Interviewer: What is the starting design, and how does it sit? These are the sequences.

The target, a cyclic nucleotide-binding protein from Gammaproteobacteria: MSYSNKLRLMEILARLPLFKDLQPADRELVLQMPKAFEVCNQGKALIKEGGYEPFFYIILSGQALVYHRQHQIGQLLPSQFVGEVGFICNEPRSATVIAETDMVLMKIDSDSFQRLPDRVRSAIKDKIIFGLTQRVAQLSERLIELDGVLPVPRLPSIDEEIQLNNES

The starting minibinder: QQQRSSELRDIIELFEAAQRALQEALSRWRRFEDRNDDGDDDDEDFTDIFQELRALFRMVAALERALRRYEQ

Here is the predicted structure of the unmutated complex.
């Protein structure tokens, strides 16, 4: 790794929430991890729908677009993950992710995940859990919208069953 | 209407299971952080972490599939 690239990575890691509170020794351990840092040029795919690779990325710099069946469905920014679901679940990628700008990435496989400082692993886990919690809340809002839009009185047995189950 | 009532109950059970599992995962982590200043005990916990995360992803995916069917 060139001196200029290492200095740039040090500055990035000092600002990102996953890494900003690391002790200097732990930050140096992350910087020295072999094959952990990659560049992805604008327009290149980080992952492709249907592909299977045993790693995920953390976006350190730049941004990416998310596609499902060639429709743009989202955007990813620094400190967000790419491919973590497929990595953790051993499943094919559900989306294609394309670099919108030149990007700097941290690649995490099973071996490097175990070698990360404890604080970084905990932060990754926390970010995943909070994301899942937010997803459950979003799905709950969709269910409320479905029930709340019906103009006809709800079936009493549905409401009664829900109340009985909650009280048990 | 009977089929729809059964589907709604199944979805609510999936919500409850997912919320309980997420709360338990967060609770376990708070106890872990409070007790463990050593690094050496964490190796077994990380294997458990991947199994736990996998189960959580599967619960949320099952919930999402059930809701999509219900929306149709």

Designer: Its two helices lie along a largely hydrophobic, helical surface. The first brings Phe15, Leu22 and Trp29 to the interface, and the second brings Phe50, Leu53 and Phe57, with salt bridges from Glu64 and Glu71. Residues numbered up to 72 here are the binder's; higher numbers are the target's. All structures and binding effects are model predictions, not experimental findings.

Interviewer: How would Ile11 to Glu, Glu16 to Lys, Phe46 to Tyr and Leu63 to Ser change engagement?

Designer: Predicted engagement weakens sharply, and no reliable pose emerges. Leu63, on the second helix, lay against target Val136 and Leu139, while Ile11 grazed Leu143. Polar replacements plausibly suit those greasy partners poorly, though no substitution is isolated.

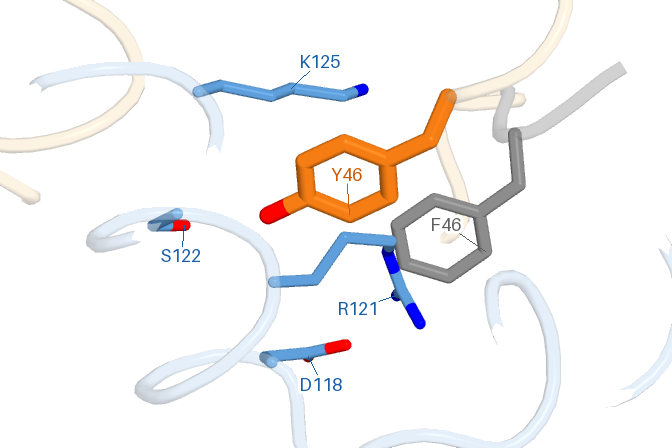
Phe46 to Tyr near target Arg121 and Lys125, with the old side chain gray, the new orange and target residues blue. Only one of the repeated predictions is pictured each time, with dashes for its possible hydrogen bonds; only those that persist from model to model count as bonds in the text.

Interviewer: Do Ser5 to His, Leu8 to Val and Phe50 to Glu strengthen binding?

Designer: No, predicted binding is far weaker, with no dependable placement. Phe50 rested on target Phe87 and Phe113, where a carboxylate would probably be costly to bury. Valine may also shorten position 8's reach toward Leu143.

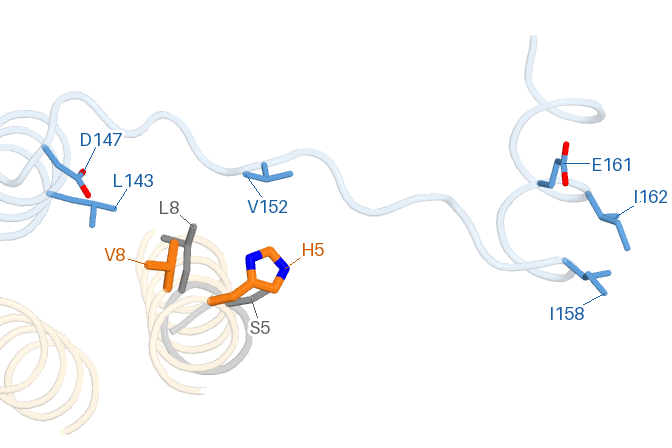
Leu8 to Val and Ser5 to His near target Leu143 and Asp147.

Interviewer: Would dropping Leu22 to Phe, Phe46 to Tyr, Ile49 to Leu and Glu71 to Ile mean missing a better binder?

Designer: No, predicted binding falls steeply, and the pose is unresolved. Isoleucine cannot keep Glu71's salt bridge to target Arg142. The other substitutions are conservative but all at the interface, so the cause remains uncertain.

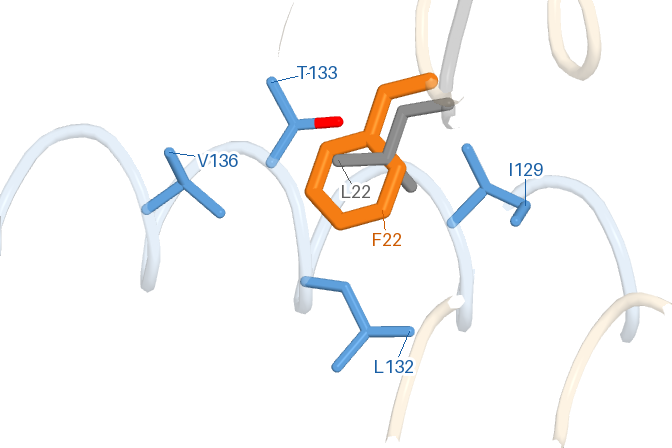
Leu22 to Phe near target Leu132 and Thr133.

Interviewer: What do Glu7 to Gln, Glu33 to Asp and Glu71 to Asp do to engagement?

Designer: They strengthen it in the prediction, making this mutant the incumbent. Glu33, on the first helix, sat near the like-charged target Asp126; the shorter Asp33 hydrogen-bonds to Ser122, perhaps easing repulsion. Asp71 keeps touching Leu146 but loses the Arg142 bridge in this pose. Gln7 makes no lasting contact.

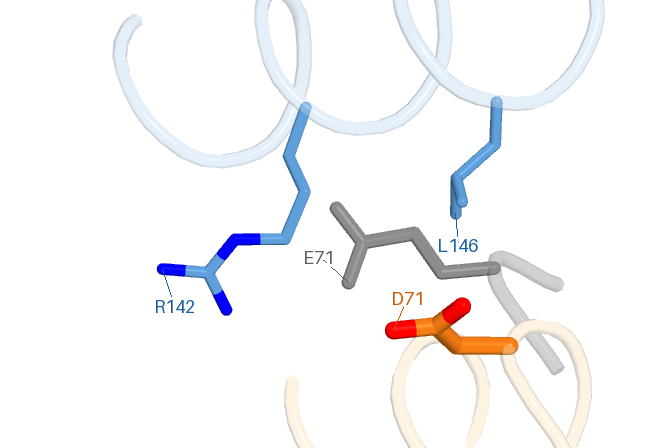
Glu71 to Asp near target Arg142 and Leu146.

Interviewer: Is binding stronger with Ala18 to Leu, Leu22 to Tyr, Ser27 to Val and Phe46 to Trp?

Designer: Yes, predicted binding improves, and all four carry forward. Tyr22, midway along the first helix, adds a hydrogen bond to target Thr133. Trp46 keeps Phe113 and Arg121 and reaches Lys125; its broad ring may suit those long side chains. Leu18 only brushes the target, and Val27 stays clear. The pose also shifts, so credit is hard to assign.

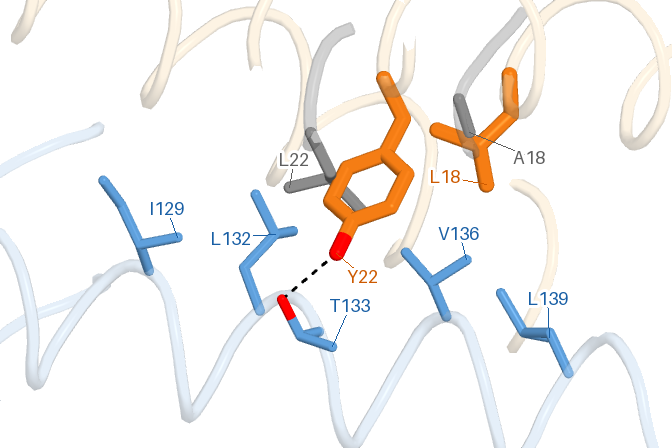
Leu22 to Tyr and Ala18 to Leu near target Thr133, Val136 and Leu139.

Interviewer: I'm tempted to skip Phe15 to Leu, Tyr22 to Ser, Trp29 to His and Glu64 to Arg. Would I miss anything?

Designer: No, predicted binding is much worse. The binder adopts a different pose: Leu15 retains only target Val136, Ser22 loses the Thr133 hydrogen bond, and His29 and Arg64 disengage. Shrinking three aromatics together probably removes too much packing, while Arg64 cannot pair with Arg135.

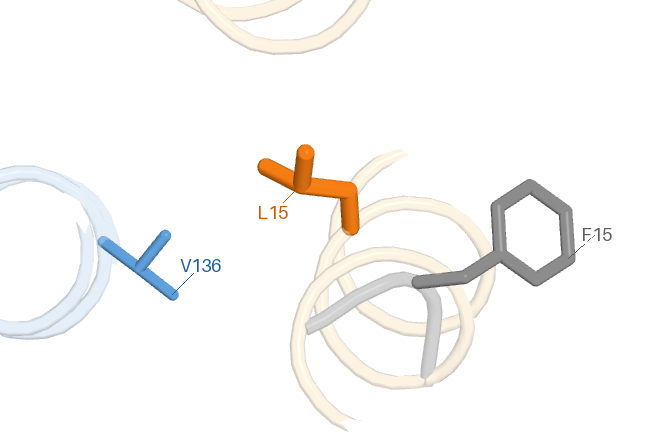
Phe15 to Leu near target Val136, with the old binder overlaid on the new pose.

Interviewer: How do Leu26 to Lys, Arg54 to Lys and Leu67 to Ile affect engagement?

Designer: Predicted engagement is about unchanged, so the incumbent stays. Lys54 still lies against target Ile88 and Cys89 without arginine's backbone hydrogen bond, suggesting that bond is dispensable. Ile67 trades Leu143 for Leu146, and position 26 remains out of contact.

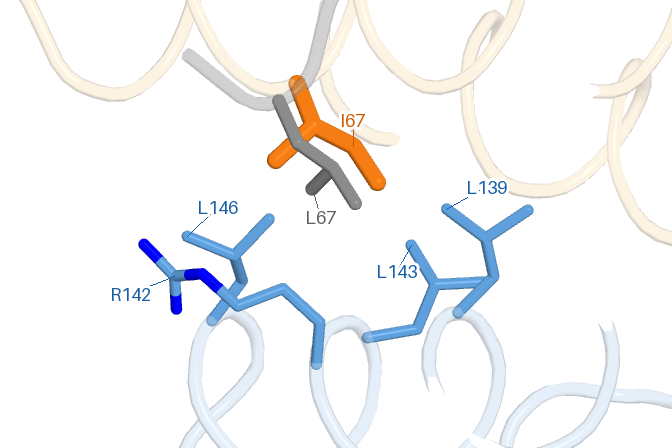
Leu67 to Ile near target Arg142, Leu143 and Leu146.

Interviewer: Do Leu8 to Lys, Phe50 to Val and Leu53 to Val tighten binding?

Designer: No, it is predicted to be far weaker. The pose shifts, and on the second helix Val50 loses target Phe113 while Val53 loses Ile128. Valine may be too short for these hydrophobic contacts. Lys8 gains a salt bridge to Asp147, apparently without compensating.

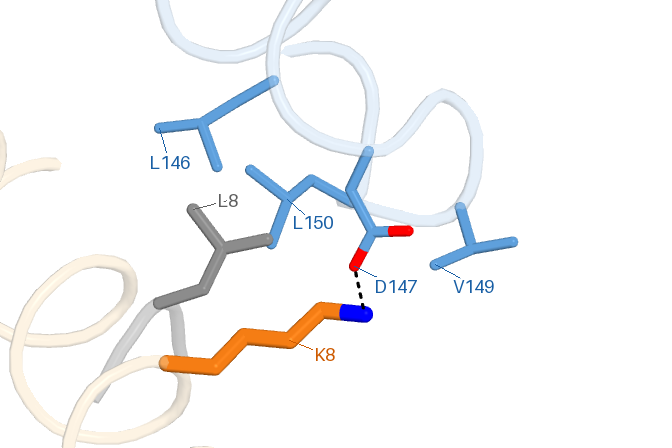
Leu8 to Lys near target Leu146 and Asp147.

Interviewer: Would leaving out Ile12 to Val, Glu16 to Phe and Arg58 to Lys cost me a better binder?

Designer: No, predicted binding is similar. Lys58 preserves the salt bridge to target Glu91, though not the hydrogen bond to Cys89's backbone. Val12 moves from Leu155 to Leu150, and Phe16 gives up a bridge to Arg154, so those outlying contacts seem to matter little.

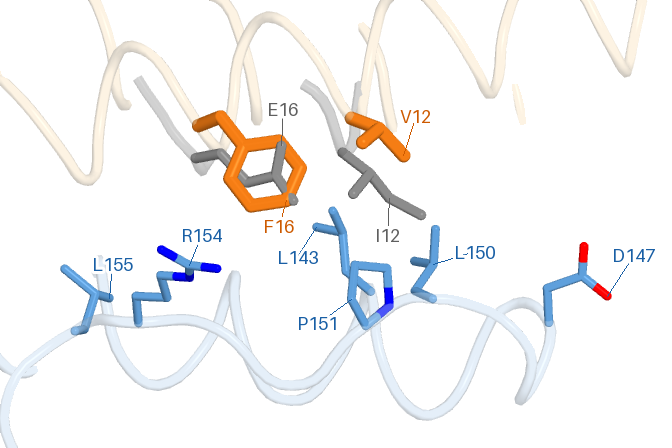
Ile12 to Val and Glu16 to Phe near target Leu150, Pro151 and Arg154.

Interviewer: How would Asp40 to Gln, Asp41 to Ala and Leu63 to Ile alter engagement?

Designer: Predicted engagement strengthens, and this becomes the incumbent. Ile63 meets target Leu139 as leucine did, and Phe57 picks up Arg135. Positions 40 and 41, in the connecting loop, stay off the target. Thinning that loop's crowded negative charge might help, but the contacts don't clearly explain the gain.

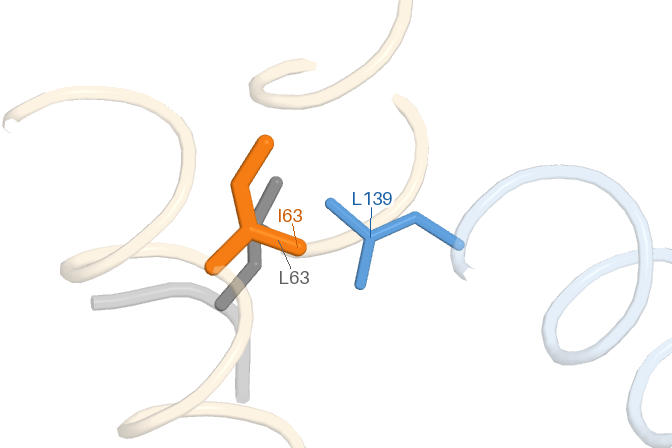
Leu63 to Ile beside target Leu139.

Interviewer: Does binding improve with Gln7 to Met, Ala17 to Arg and Asp37 to Gly?

Designer: No, predicted binding stays about level. These first-helix positions have no persistent target contact before or after, which probably explains their tolerance.

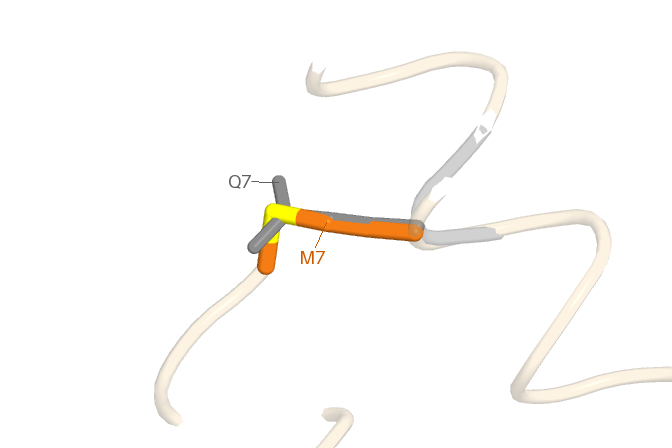
Gln7 to Met, with no target residue close enough to draw.

Interviewer: Suppose I drop Gln3 to Glu, Glu16 to Arg and Val27 to Ala. Do I lose a better binder?

Designer: No, it is predicted to bind about equally. Positions 3 and 27 stay off the target, and position 16 goes from grazing target Pro156 to grazing Pro151. Its charge seems unimportant here.

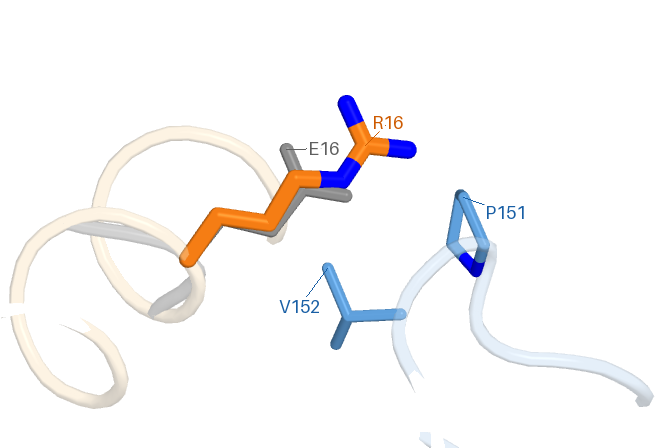
Glu16 to Arg near target Pro151, with the old binder overlaid on the new pose.

Interviewer: What happens to engagement with Leu53 to Lys, Arg58 to His and Leu67 to Gly?

Designer: It drops sharply in the prediction, leaving no trustworthy pose. Lysine would put charge where Leu53 met target Ile128, and histidine would likely lose Arg58's pairing with Glu91. Glycine removes the side chain lying against Arg142 and may loosen the second helix.

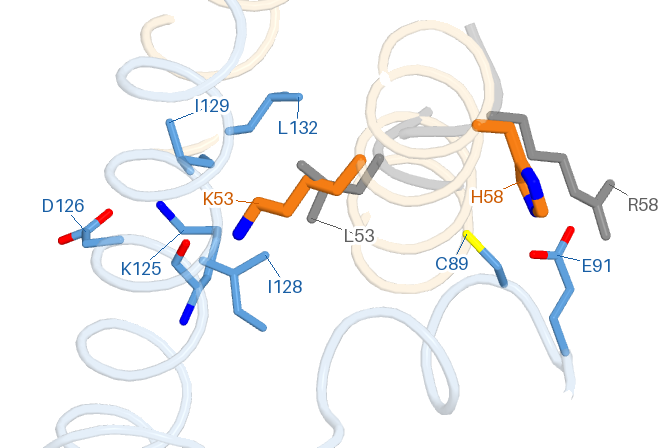
Leu53 to Lys and Arg58 to His near target Ile128 and Glu91, overlaid on the earlier pose.

Interviewer: Do Arg4 to Lys, Tyr22 to Leu and Leu26 to Gln strengthen binding?

Designer: No, predicted binding is much the same. Leu22 gives up the hydrogen bond to target Thr133 and settles against Val136, while the other two stay clear. Hydrophobic contact may therefore suffice at position 22.

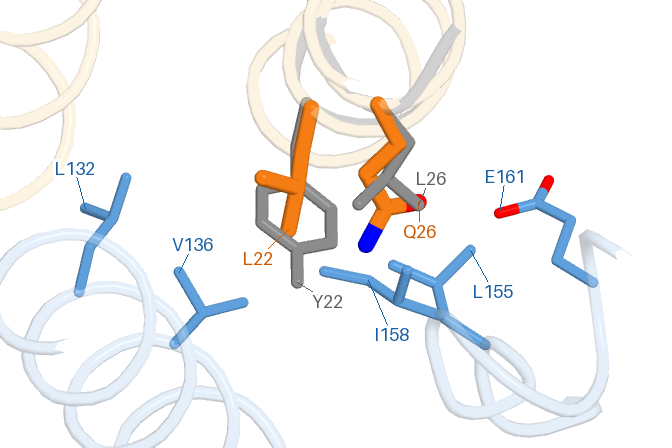
Tyr22 to Leu and Leu26 to Gln near target Leu132 and Val136, with the old binder overlaid on the new pose.

Interviewer: Could I pass over Leu53 to Gly, Arg54 to Thr and Asp71 to Glu without missing an improvement?

Designer: Yes, predicted binding declines greatly. Thr54 keeps the hydrogen bond to target Ile88's backbone, and Glu71 keeps the Arg142 bridge that Asp71 makes in this incumbent. Gly53, however, loses Ile128 entirely. That gap is the likeliest cause, though Thr54 also stops resting against Ile88.

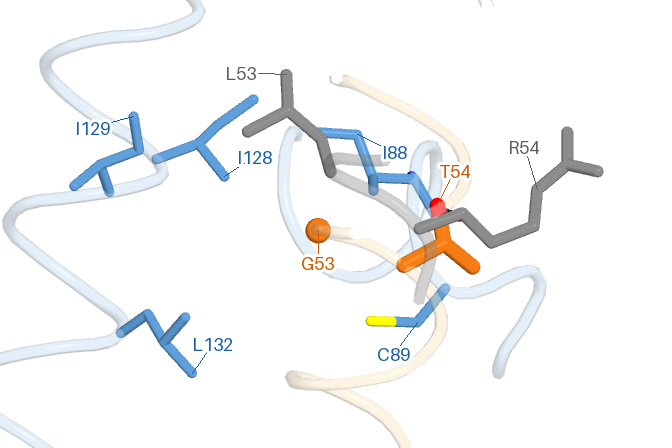
Arg54 to Thr and Leu53 to Gly near target Ile88, Cys89 and Ile128.

Interviewer: How would Leu53 to Asn, Glu64 to Leu and Asp71 to His change engagement?

Designer: Predicted engagement is far weaker, and no convincing pose forms. Asparagine is near leucine's size but polar, probably a poor partner for target Ile128. The acids that paired with Arg135 and Arg142 disappear too.

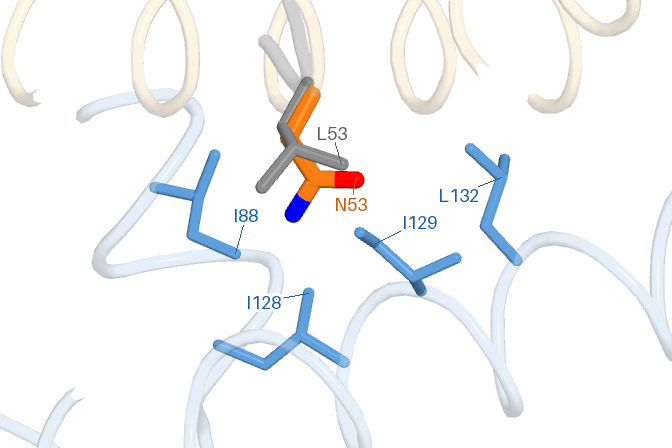
Leu53 to Asn near target Ile88 and Ile128, overlaid on the earlier pose.

Interviewer: Is binding any stronger with Gln2 to Glu, Arg4 to Lys and Ile12 to Arg?

Designer: No, predicted binding weakens. Ile12, early in the first helix, only skimmed target Leu143; Arg12 forms a salt bridge to Asp147, and the others remain out of contact. These contacts don't explain the decline.

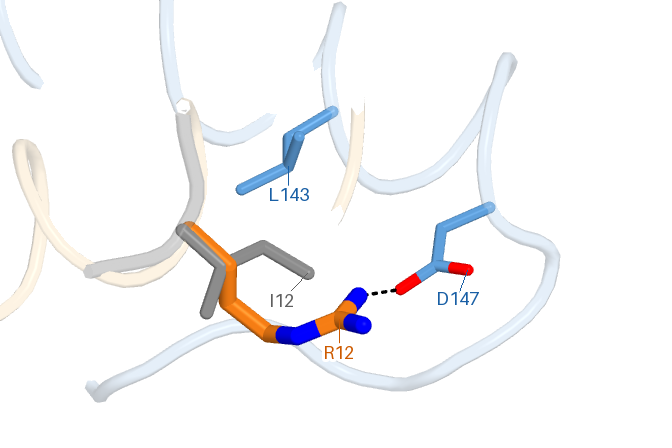
Ile12 to Arg near target Leu143 and Asp147, with the old binder overlaid on the new pose.

Interviewer: Would dropping Phe15 to Asn, Glu16 to Trp, Phe57 to Leu and Glu64 to Lys mean missing a better binder?

Designer: No, predicted binding is about the same. Asn15 sheds hydrophobic contacts but hydrogen-bonds to target Ser140, as Gln19 now does. Leu57 still covers Ile88 and Leu132, Trp16 stays clear, and Lys64 trades its bridge for a like charge near Arg135. The new hydrogen bonds may offset those losses.

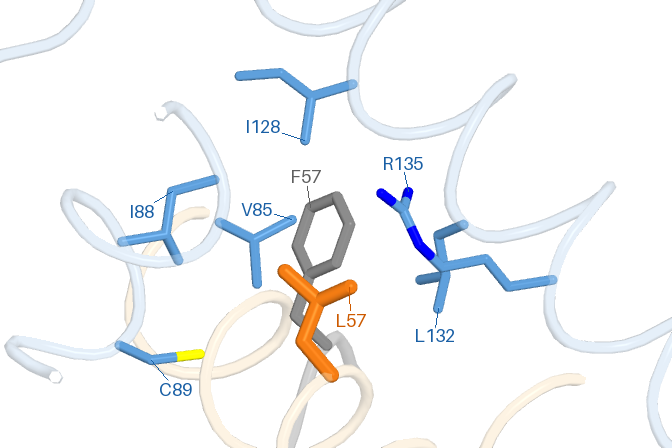
Phe57 to Leu near target Ile88, Cys89 and Leu132.

Interviewer: Which design comes out best overall?

Designer: The incumbent carrying Gln7, Leu18, Tyr22, Val27, Asp33, Gln40, Ala41, Trp46, Ile63 and Asp71. It is predicted to bind far better than the start, with a confidently modelled interface.

Its sequence: QQQRSSQLRDIIELFEALQRAYQEALVRWRRFDDRNDDGQADDEDWTDIFQELRALFRMVAAIERALRRYDQ

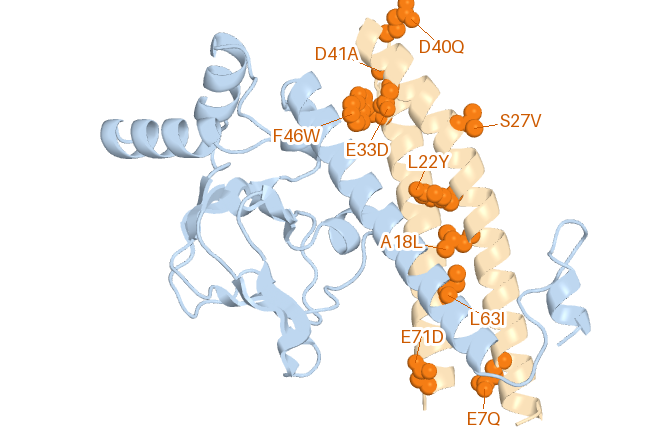
The final complex, with the target pale blue, the binder pale orange and side chains that differ from the start as orange spheres.

Interviewer: What does this target want from a binder?

Designer: The predictions favor substantial hydrophobic side chains on the second helix: Trp46 and Phe50 against target Phe113, Leu53 against Ile128, Phe or Leu at 57 against Ile88 and Leu132, and Ile or Leu at 63 against Leu139. Every mutant replacing Phe50 or Leu53 fares far worse, although always with other substitutions present.

On the first helix, they favor keeping Trp29 against Ile129 and Leu132, Tyr or Leu at 22, and Phe15 across Val136 to Leu143, though Asn15 is tolerated in one combination. Around that core, Arg or Lys at 58 complements Glu91, and acids at 64 and 71 complement Arg135 and Arg142, without each bridge appearing essential.

Avoid small, polar or charged residues at 50 and 53, and avoid shrinking the first helix's aromatics together. Extra salt bridges to Asp147 accompany no predicted gain.